Q: The target is a CesD/SycD/LcrH family type III secretion system chaperone from Endonucleobacter.

Target sequence: MQETHISGKNLSDKRLWLAYLAQGGTLRERRGLSQNQMDTIYQAGFGYYSSKNYKESLVIFKYLSLLDHRNYSYLLGLGVTLKEIKQYNEALAVLGCAIHIDATDPRAYICMAACMIELNNFTDAAVFLHKAEGKAKKSTKWIGELHQIKKLKPFTNNN

Starting nanobody, numbered sequentially like the target: QVQLQESGGGTVQPGGSLKLSCSAAPETYKRLFNVGWFRQAPGQEREFVAGINLLADKTYYADSVKGRFTISRDNAMNAVYLQMNSVKAEDTAVYYCAATLVYSSRLSPEDADYWGQGTQVTVSS

Folding the sequences together gives this model.
């Protein structure tokens, strides 16, 4: 991540865009995109993910995360897509950022645990599933996530 | 600008105790995944001492300090501490705090995004 300070104007250089985002600016602010426009792009990314078109989903969620790098849903979408294409370490990095945005949502913890299982890090996976369970129990809206956690727990005992 | 502030160094007798602190601005601290210490004695390579994975709540130690040093965190103070007990002459070194902005299970010097300026610990009789 670059440490230079730049305005949102004249962000044609990719390096300048990265520095702008590092300062807390978003590409969305530069382009003037409405929330409705962002939602439309998000639904397209979600649609590709749901159809198992992960290469397309990846492009969309990368784009969304560049436009607004402080959005939990975009980071989660990017992270789950990276997991599906087996880029587990990259998924962990993005999902960690999602947790820093909203530590109360169990979904990023669950996905991180799934990545950790695939990397044979069973002790960390168990820790993350425990954390996810504590968060999911705080609301009935997470009943599906509790089910996912129960399905994953047996894998944390594998060698 | 320095992102990690170290304190607590100094001179201590063998068998004594010392507590090191590593703190950051609140916004920086909230983004960290691993925080820990490396140390470097004159003429030696920098070596890992202790670390904590803030997200997993897991601590880990070099074999040479296990049982004698304890690493801990205080989120209210945006700080991580290294409690050094039963210190030995071989613990004499400059201690550097290091931290990462990208998730990994453990702290490595190649992955550290921030380094402190170093604090001297001297164990002398």
């Amino acid at each position: 991540m670059q440490e230079t300070h730049i305005s949102g104007k004249n962000l044609s250089d990719k390096r300048l865009w990265l520095a702008y985002l590092a300062q807390g600016g978003t590409l969305r602010e530069r382009r003037g995109l409405s929330q409705n426009q962002m939602d439309t792009i998000y639904q397209a990314g979600f649609g590709y993910y749901s159809s198992k078109n992960y290469k397309e989903s990846l492009v969309i969620f990368k784009y969304l995360s560049l436009l607004d790098h402080r959005n939990y849903s975009y980071l989660l979408g990017l992270g789950v897509t990276l997991k599906e294409i087996k880029q587990y370490n990259e998924a962990l990095a993005v999902l960690g950022c999602a947790i820093h945005i909203d530590a109360t949502d169990p979904r990023a913890y669950i996905c991180m645990a799934a990545c950790m299982i695939e990397l044979n890090n069973f002790t960390d996976a168990a820790v993350f599933l425990h954390k996810a369970e504590g968060k999911a129990k705080k609301s009935t809206k997470w009943i599906g996530e509790l089910h996912q956690i129960k399905k994953l727990k047996p894998f944390t005992n594998n060698n | 600008q320095v992102q990690l502030q170290e304190s607590g160094g100094g001179t201590v007798q063998p068998g004594g105790s010392l507590k090191l602190s590593c703190s950051a601005a609140p916004e920086t601290y909230k983004r960290l995944f691993n925080v820990g210490w490396f140390r470097q004695a004159p003429g030696q390579e920098r070596e890992f001492v202790a670390g904590i994975n803030l997200l997993a709540d897991k601590t880990y130690y070099a074999d040479s300090v296990k049982g004698r040093f304890t690493i801990s965190r205080d989120n209210a103070m945006n700080a991580v501490y290294l409690q050094m007990n039963s210190v030995k002459a071989e613990d004499t070194a400059v201690y550097y705090c290091a931290a990462t902005l990208v998730y990994s299970s453990r702290l490595s010097p190649e992955d550290a995004d921030y380094w402190g300026q170093g604090t001297q610990v001297t164990v002398s009789s």

A: Every structure and binding verdict here is a prediction from modelling, not a measurement.

Q: The binder's Phe33 rests on target Gly96 and His100, Ala56 grazes Val127, Phe128 and Lys131, and Asp57 forms a salt bridge with Lys131. Could p.Phe33Tyr + p.Ala56Asn + p.Asp57Glu boost predicted binding?

A: No, predicted binding falls sharply. No reliable pose emerges, so contacts cannot identify the replacement responsible.

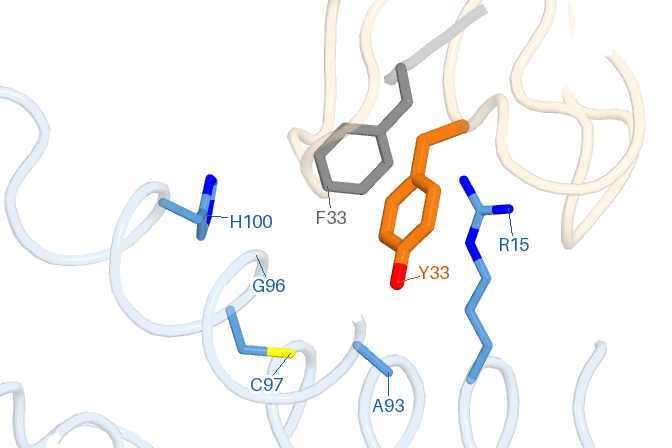
Close-up of p.Phe33Tyr, old side chain gray and new orange, with target residues including Gly96 and His100 in blue. The close-ups each come from a single predicted structure, whose polar contacts are dashed; the description keeps to bonds found in a majority of the models.

Q: Binder Leu32 only brushes target His100, as Ala56 does Val127, Phe128 and Lys131. How does p.Leu32Ile + p.Ala56Ile rate?

A: Highly beneficial, most likely, and this variant becomes the incumbent. Ile32 still only brushes His100, but Ile56 in CDR2 packs against target Asp124, Val127, Phe128 and Lys131. Covering that helical surface plausibly outweighs the loss of Asp57's salt bridge, though neither replacement is tested alone.

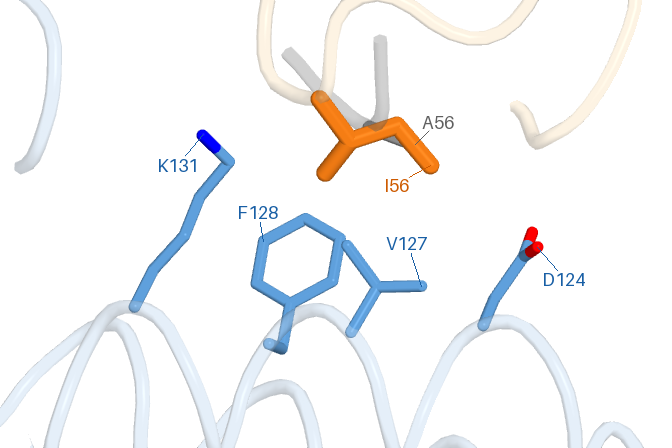
Replacement p.Ala56Ile beside target Asp124, Val127, Phe128 and Lys131.

Q: Binder Lys30 in CDR1 now scarcely reaches target His100. Is p.Lys30Leu better than the incumbent, worse or the same?

A: Better, by prediction, and it is carried forward. Leu30 lies against target Arg70, probably a better neighbour for leucine than for another positive charge. The pose shifts: binder Glu27 hydrogen-bonds to target His69, while Ile32's backbone and Leu54 engage His100. Binder Phe33 leaves Gly96 and His100, and Lys58 loses its salt bridge to Asp124.

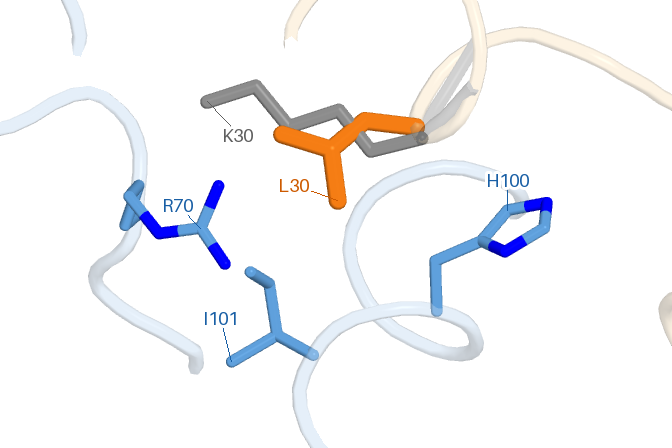
Replacement p.Lys30Leu near target Arg70, His100 and Ile101, with the old binder overlaid on the new pose.

Q: Binder Tyr103 in CDR3 packs against target Met116, Asp124 and Phe128, hydrogen-bonding to Asp124. Is p.Tyr103Trp likely to be harmful?

A: Yes, likely very harmful. No dependable pose forms, perhaps because the larger ring fits poorly alongside the binder's present side chains.

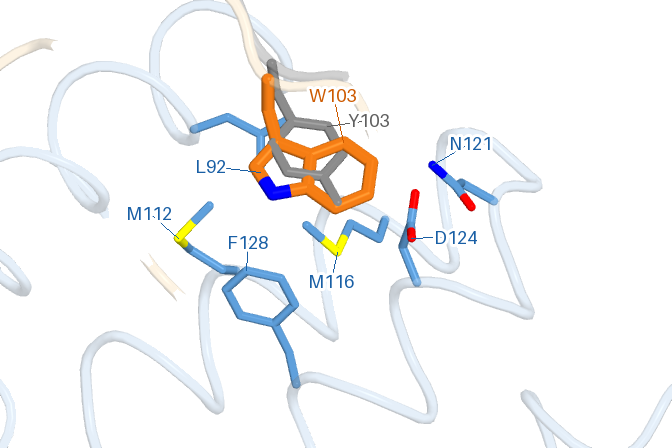
Replacement p.Tyr103Trp on the incumbent's pose, near target Met116, Asp124 and Phe128.

Q: Binder Ile32 makes a backbone hydrogen bond to target His100, and Tyr103 bonds to Asp124. Could p.Ile32Leu + p.Tyr103Trp strengthen modelled binding?

A: No, it is expected to weaken binding greatly. The pose is again uncertain, so restoring Leu32 does not rescue the tryptophan.

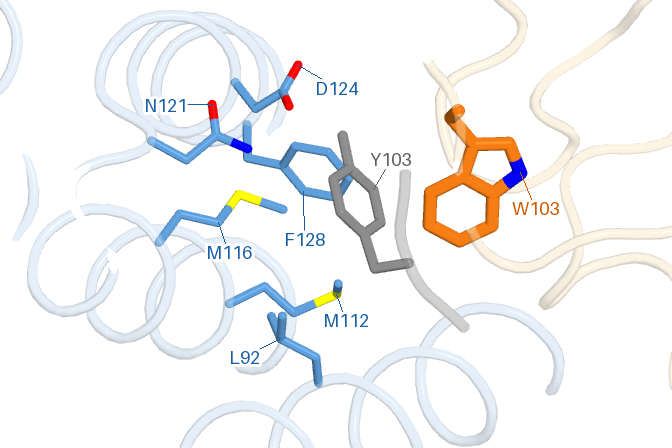
Replacement p.Tyr103Trp overlaid on the incumbent's pose, among target Met112, Met116 and Phe128.

Q: Binder Glu27 hydrogen-bonds to target His69, and Leu30 leans on Arg70. Rate p.Glu27Tyr + p.Leu30Lys.

A: Very harmful, most likely. Tyr27 finds no lasting partner, and Lys30 makes a backbone hydrogen bond to target His100. The pose shifts, restoring the earlier contacts of binder Phe33 and Lys58 but separating Ile32 and Leu54 from His100, and Leu55 from Gly96. This suggests position 30 helps set the pose.

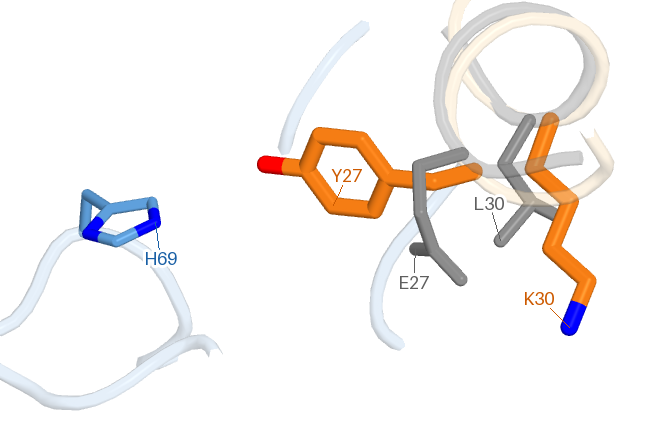
Replacements p.Glu27Tyr + p.Leu30Lys with target His69, the old binder overlaid on the new pose.

Q: Binder Leu30 meets target Arg70, while Leu55 nestles among Gly96, Ile99, His100, Met112 and Phe128, with a backbone hydrogen bond to Tyr109. Is p.Leu30Ala + p.Leu55Tyr better, worse or the same?

A: Far worse, as modelled, with no convincing pose. Tyrosine may crowd this largely hydrophobic site, and alanine may be too short to reach Arg70.

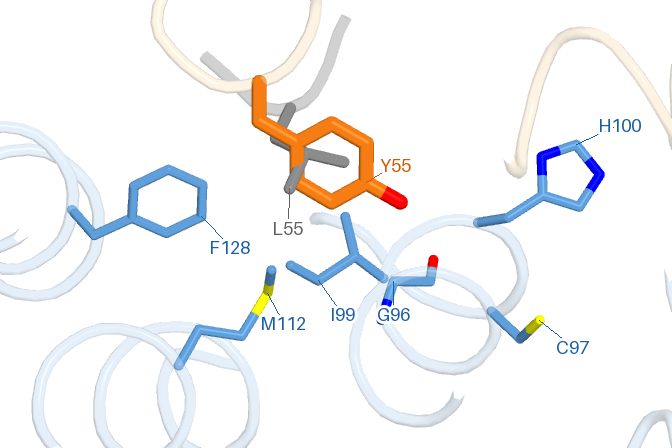
Replacement p.Leu55Tyr among target Gly96, Ile99, Met112 and Phe128.

Q: Binder Glu27 bonds to target His69, and Phe33 now sits on Ala93. Is p.Glu27Leu + p.Phe33Tyr likely to hurt?

A: Yes, a large loss is predicted, and the pose is unresolved. Leucine's side chain cannot hydrogen-bond and tyrosine adds a hydroxyl near nonpolar surface; either could matter.

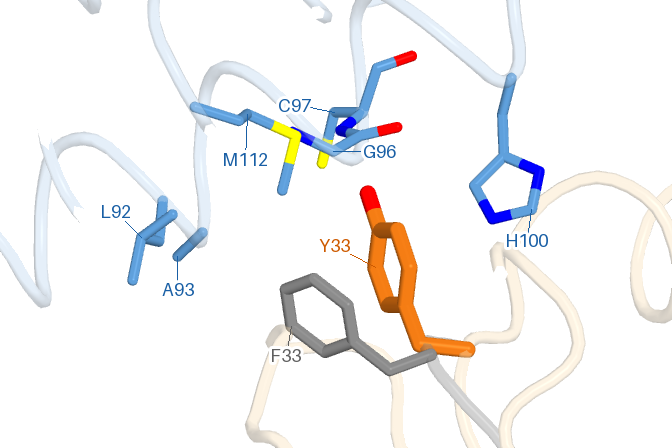
Replacement p.Phe33Tyr near target Leu92, Ala93 and Gly96.

Q: Binder Leu30 contacts target Arg70, and Tyr103 covers Met116, Asp124 and Phe128. Could p.Leu30Phe + p.Tyr103Arg improve predicted binding?

A: No, expected binding drops steeply, without a trustworthy pose. Arginine could in principle pair with Asp124 but may suit the hydrophobic neighbours poorly. Phe30's share is unknown.

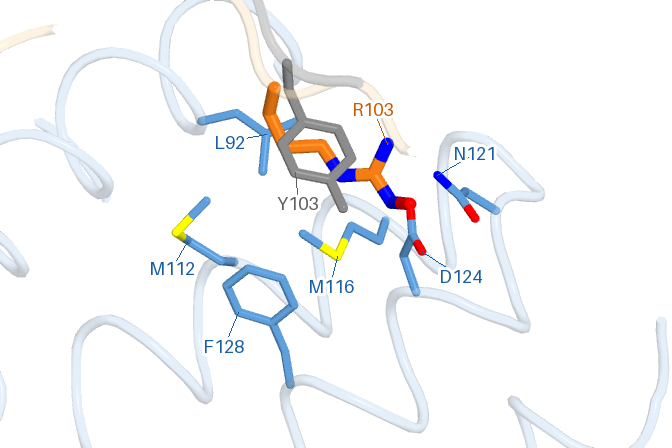
Replacement p.Tyr103Arg beside target Met116, Asp124 and Phe128.

Q: Binder Phe33 touches target Ala93, and Leu54 lies against His100. How does p.Phe33Trp + p.Leu54Gln rate?

A: Strongly harmful, most likely. The binder has no clear placement, leaving added bulk at 33 and added polarity at 54 as possible causes.

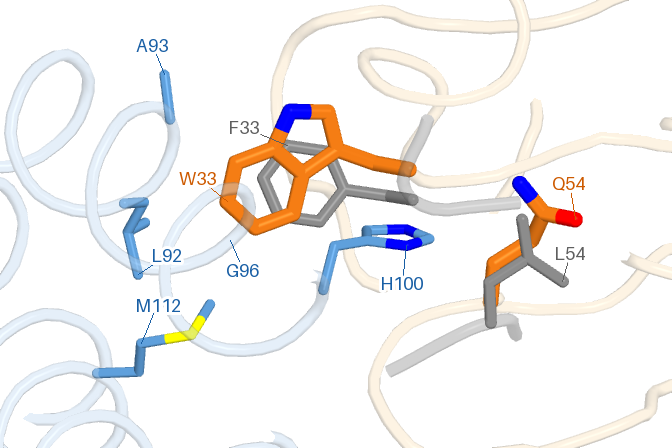
Replacements p.Phe33Trp + p.Leu54Gln near target Ala93, Gly96 and His100.

Q: Binder Leu30 meets target Arg70, Tyr103 covers the Met116 patch, and Ser105 skims Asp124. How does p.Leu30Ile + p.Tyr103Gly + p.Ser105Asn compare with the incumbent?

A: It is predicted to be far worse, with no settled pose. Losing the ring at 103 is a plausible cause, although the three effects cannot be separated.

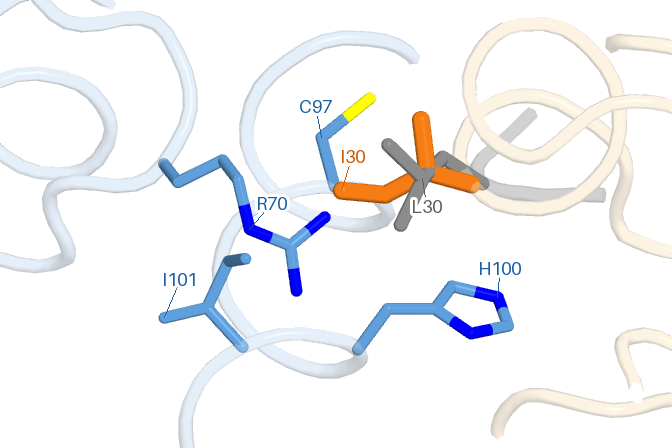
Replacement p.Leu30Ile near target Arg70, His100 and Ile101.

Q: Binder Ile56 packs against target Val127, Phe128 and Lys131, with a backbone hydrogen bond to Lys131. Is p.Ile56Lys likely to be harmful?

A: Yes, likely very harmful. Lys56 forms a salt bridge with target Asp124 and keeps Phe128, but gives up Val127 and Lys131. Binder Glu27 and Leu55 lose their hydrogen bonds, and Tyr103 leaves Phe128. The charge pair apparently cannot repay those losses.

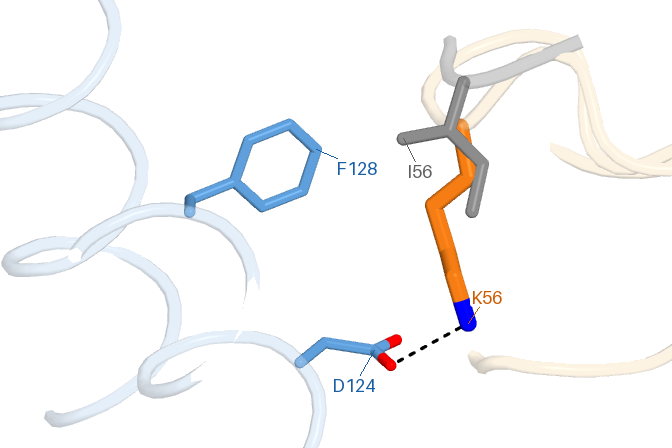
Replacement p.Ile56Lys with target Asp124 and Phe128, the old binder overlaid on the new pose.

Q: Binder Tyr103 offers a ring to target Met116 and Phe128 and a hydrogen bond to Asp124. Could p.Tyr103Met boost modelled binding?

A: No, it is predicted to reduce binding greatly. No credible pose appears, suggesting that hydrophobicity alone is insufficient here.

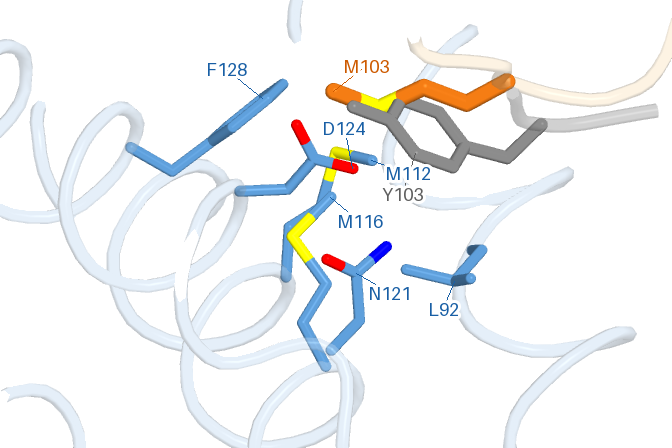
Replacement p.Tyr103Met on the incumbent's pose, near target Met116, Asp124 and Phe128.

Q: Binder Phe33 rests on target Ala93. Rate p.Phe33Tyr alone.

A: Very harmful, most likely. Tyr33 hydrogen-bonds to the backbone of target Leu92 and Ala93, but burying its hydroxyl against a helix may cost more than those bonds return.

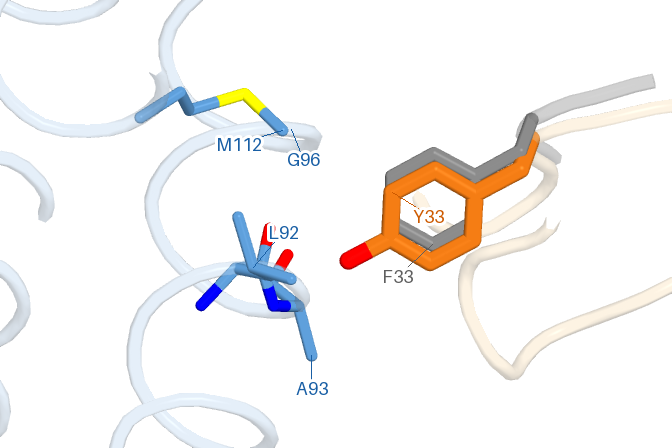
Replacement p.Phe33Tyr beside target Leu92, Ala93, Gly96 and Met112.

Q: At that same contact with target Ala93, is p.Phe33His better, worse or the same?

A: Worse, by prediction. His33 only grazes target Leu92, Ala93 and Gly96, and binder Leu55 loses contact with His100. The smaller, more polar ring probably fills the space less well.

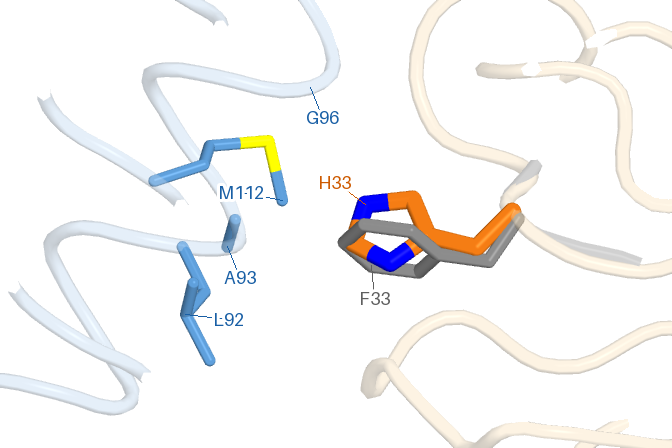
Replacement p.Phe33His beside target Leu92, Ala93, Gly96 and Met112.

Q: Binder Leu30 and Phe33 sit against target Arg70 and Ala93 respectively. Is p.Leu30Tyr + p.Phe33Tyr likely to hurt?

A: Yes, the predicted loss is large, and no pose is secure. Tyr33 is already unfavourable alone, so this says little about Tyr30.

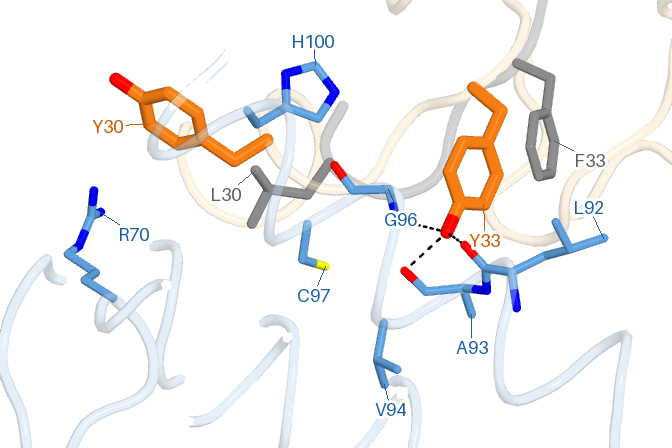
Replacements p.Leu30Tyr + p.Phe33Tyr near target Arg70, Ala93 and His100.

Q: Binder Leu55 sits among target Gly96, Ile99, His100, Met112 and Phe128, Val102 has no stable contact, and Tyr103 covers Met116, Asp124 and Phe128. Could p.Leu55Ile + p.Val102Gln + p.Tyr103Trp boost predicted binding?

A: Yes, it is expected to boost binding greatly, and it becomes the incumbent. Ile55 keeps target Gly96, Ile99, Met112 and the backbone bond to Tyr109, but releases His100 and Phe128. Trp103 retains tyrosine's contacts, including the Asp124 hydrogen bond, while Gln102 has no steady partner. Binder Tyr29 gains packing against target His100, and Phe33 against Gly96.

Tryptophan alone is predicted to be harmful, so its companions matter. Ile55 may leave it room near Phe128, but Gln102 could also contribute in ways the contacts do not show.

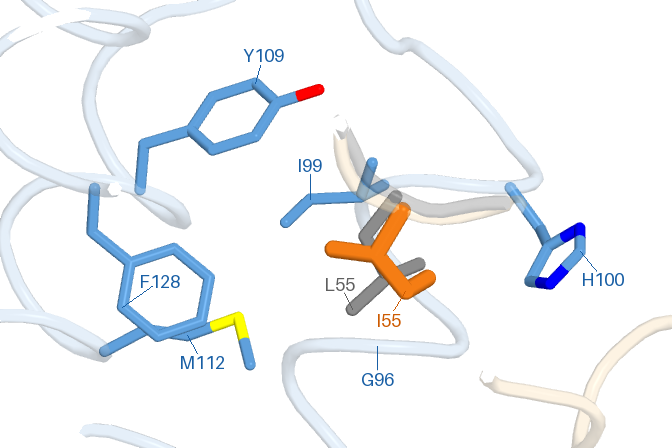
Replacement p.Leu55Ile among target Gly96, Ile99, Tyr109 and Met112.

Q: Which design is best overall?

A: This last variant, predicted to bind far better than the start. It carries p.Lys30Leu + p.Leu32Ile + p.Leu55Ile + p.Ala56Ile + p.Val102Gln + p.Tyr103Trp.

Final sequence: QVQLQESGGGTVQPGGSLKLSCSAAPETYLRIFNVGWFRQAPGQEREFVAGINLIIDKTYYADSVKGRFTISRDNAMNAVYLQMNSVKAEDTAVYYCAATLQWSSRLSPEDADYWGQGTQVTVSS

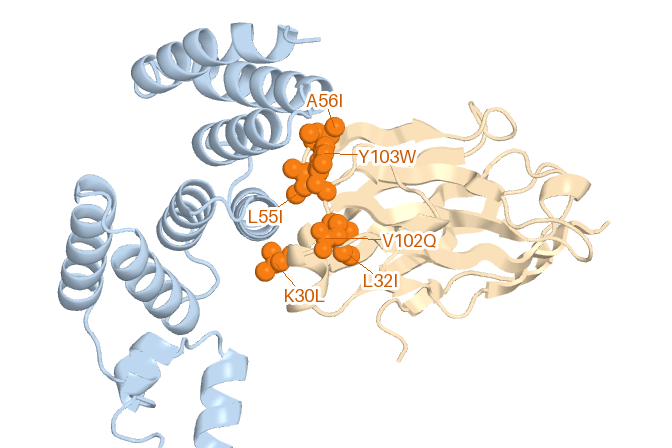
The final complex, target pale blue and binder pale orange, with side chains that differ from the start as orange spheres.

Q: What does this target want from a binder?

A: The predictions favour closely fitted hydrophobic side chains, mostly against its helices. In CDR1, that means Leu30 against target Arg70, His100 and Ile101, and Phe33 over Ala93 and Gly96. Binder Tyr29, Leu54 and the Ile32 backbone surround target His100.

In CDR2, they favour branched aliphatic residues: Ile55 against target Ile99 and Met112, and Ile56 against Val127, Phe128 and Lys131. Binder position 103 suits an aromatic ring that covers Met116 and Phe128 while hydrogen-bonding to Asp124, with tryptophan favoured only in the variant carrying Ile55 and Gln102.

They disfavour lysine at 30 or 56, polar rings at 33 and nonaromatic residues at 103. A new hydrogen bond or salt bridge appears to be a poor trade here when it costs packing.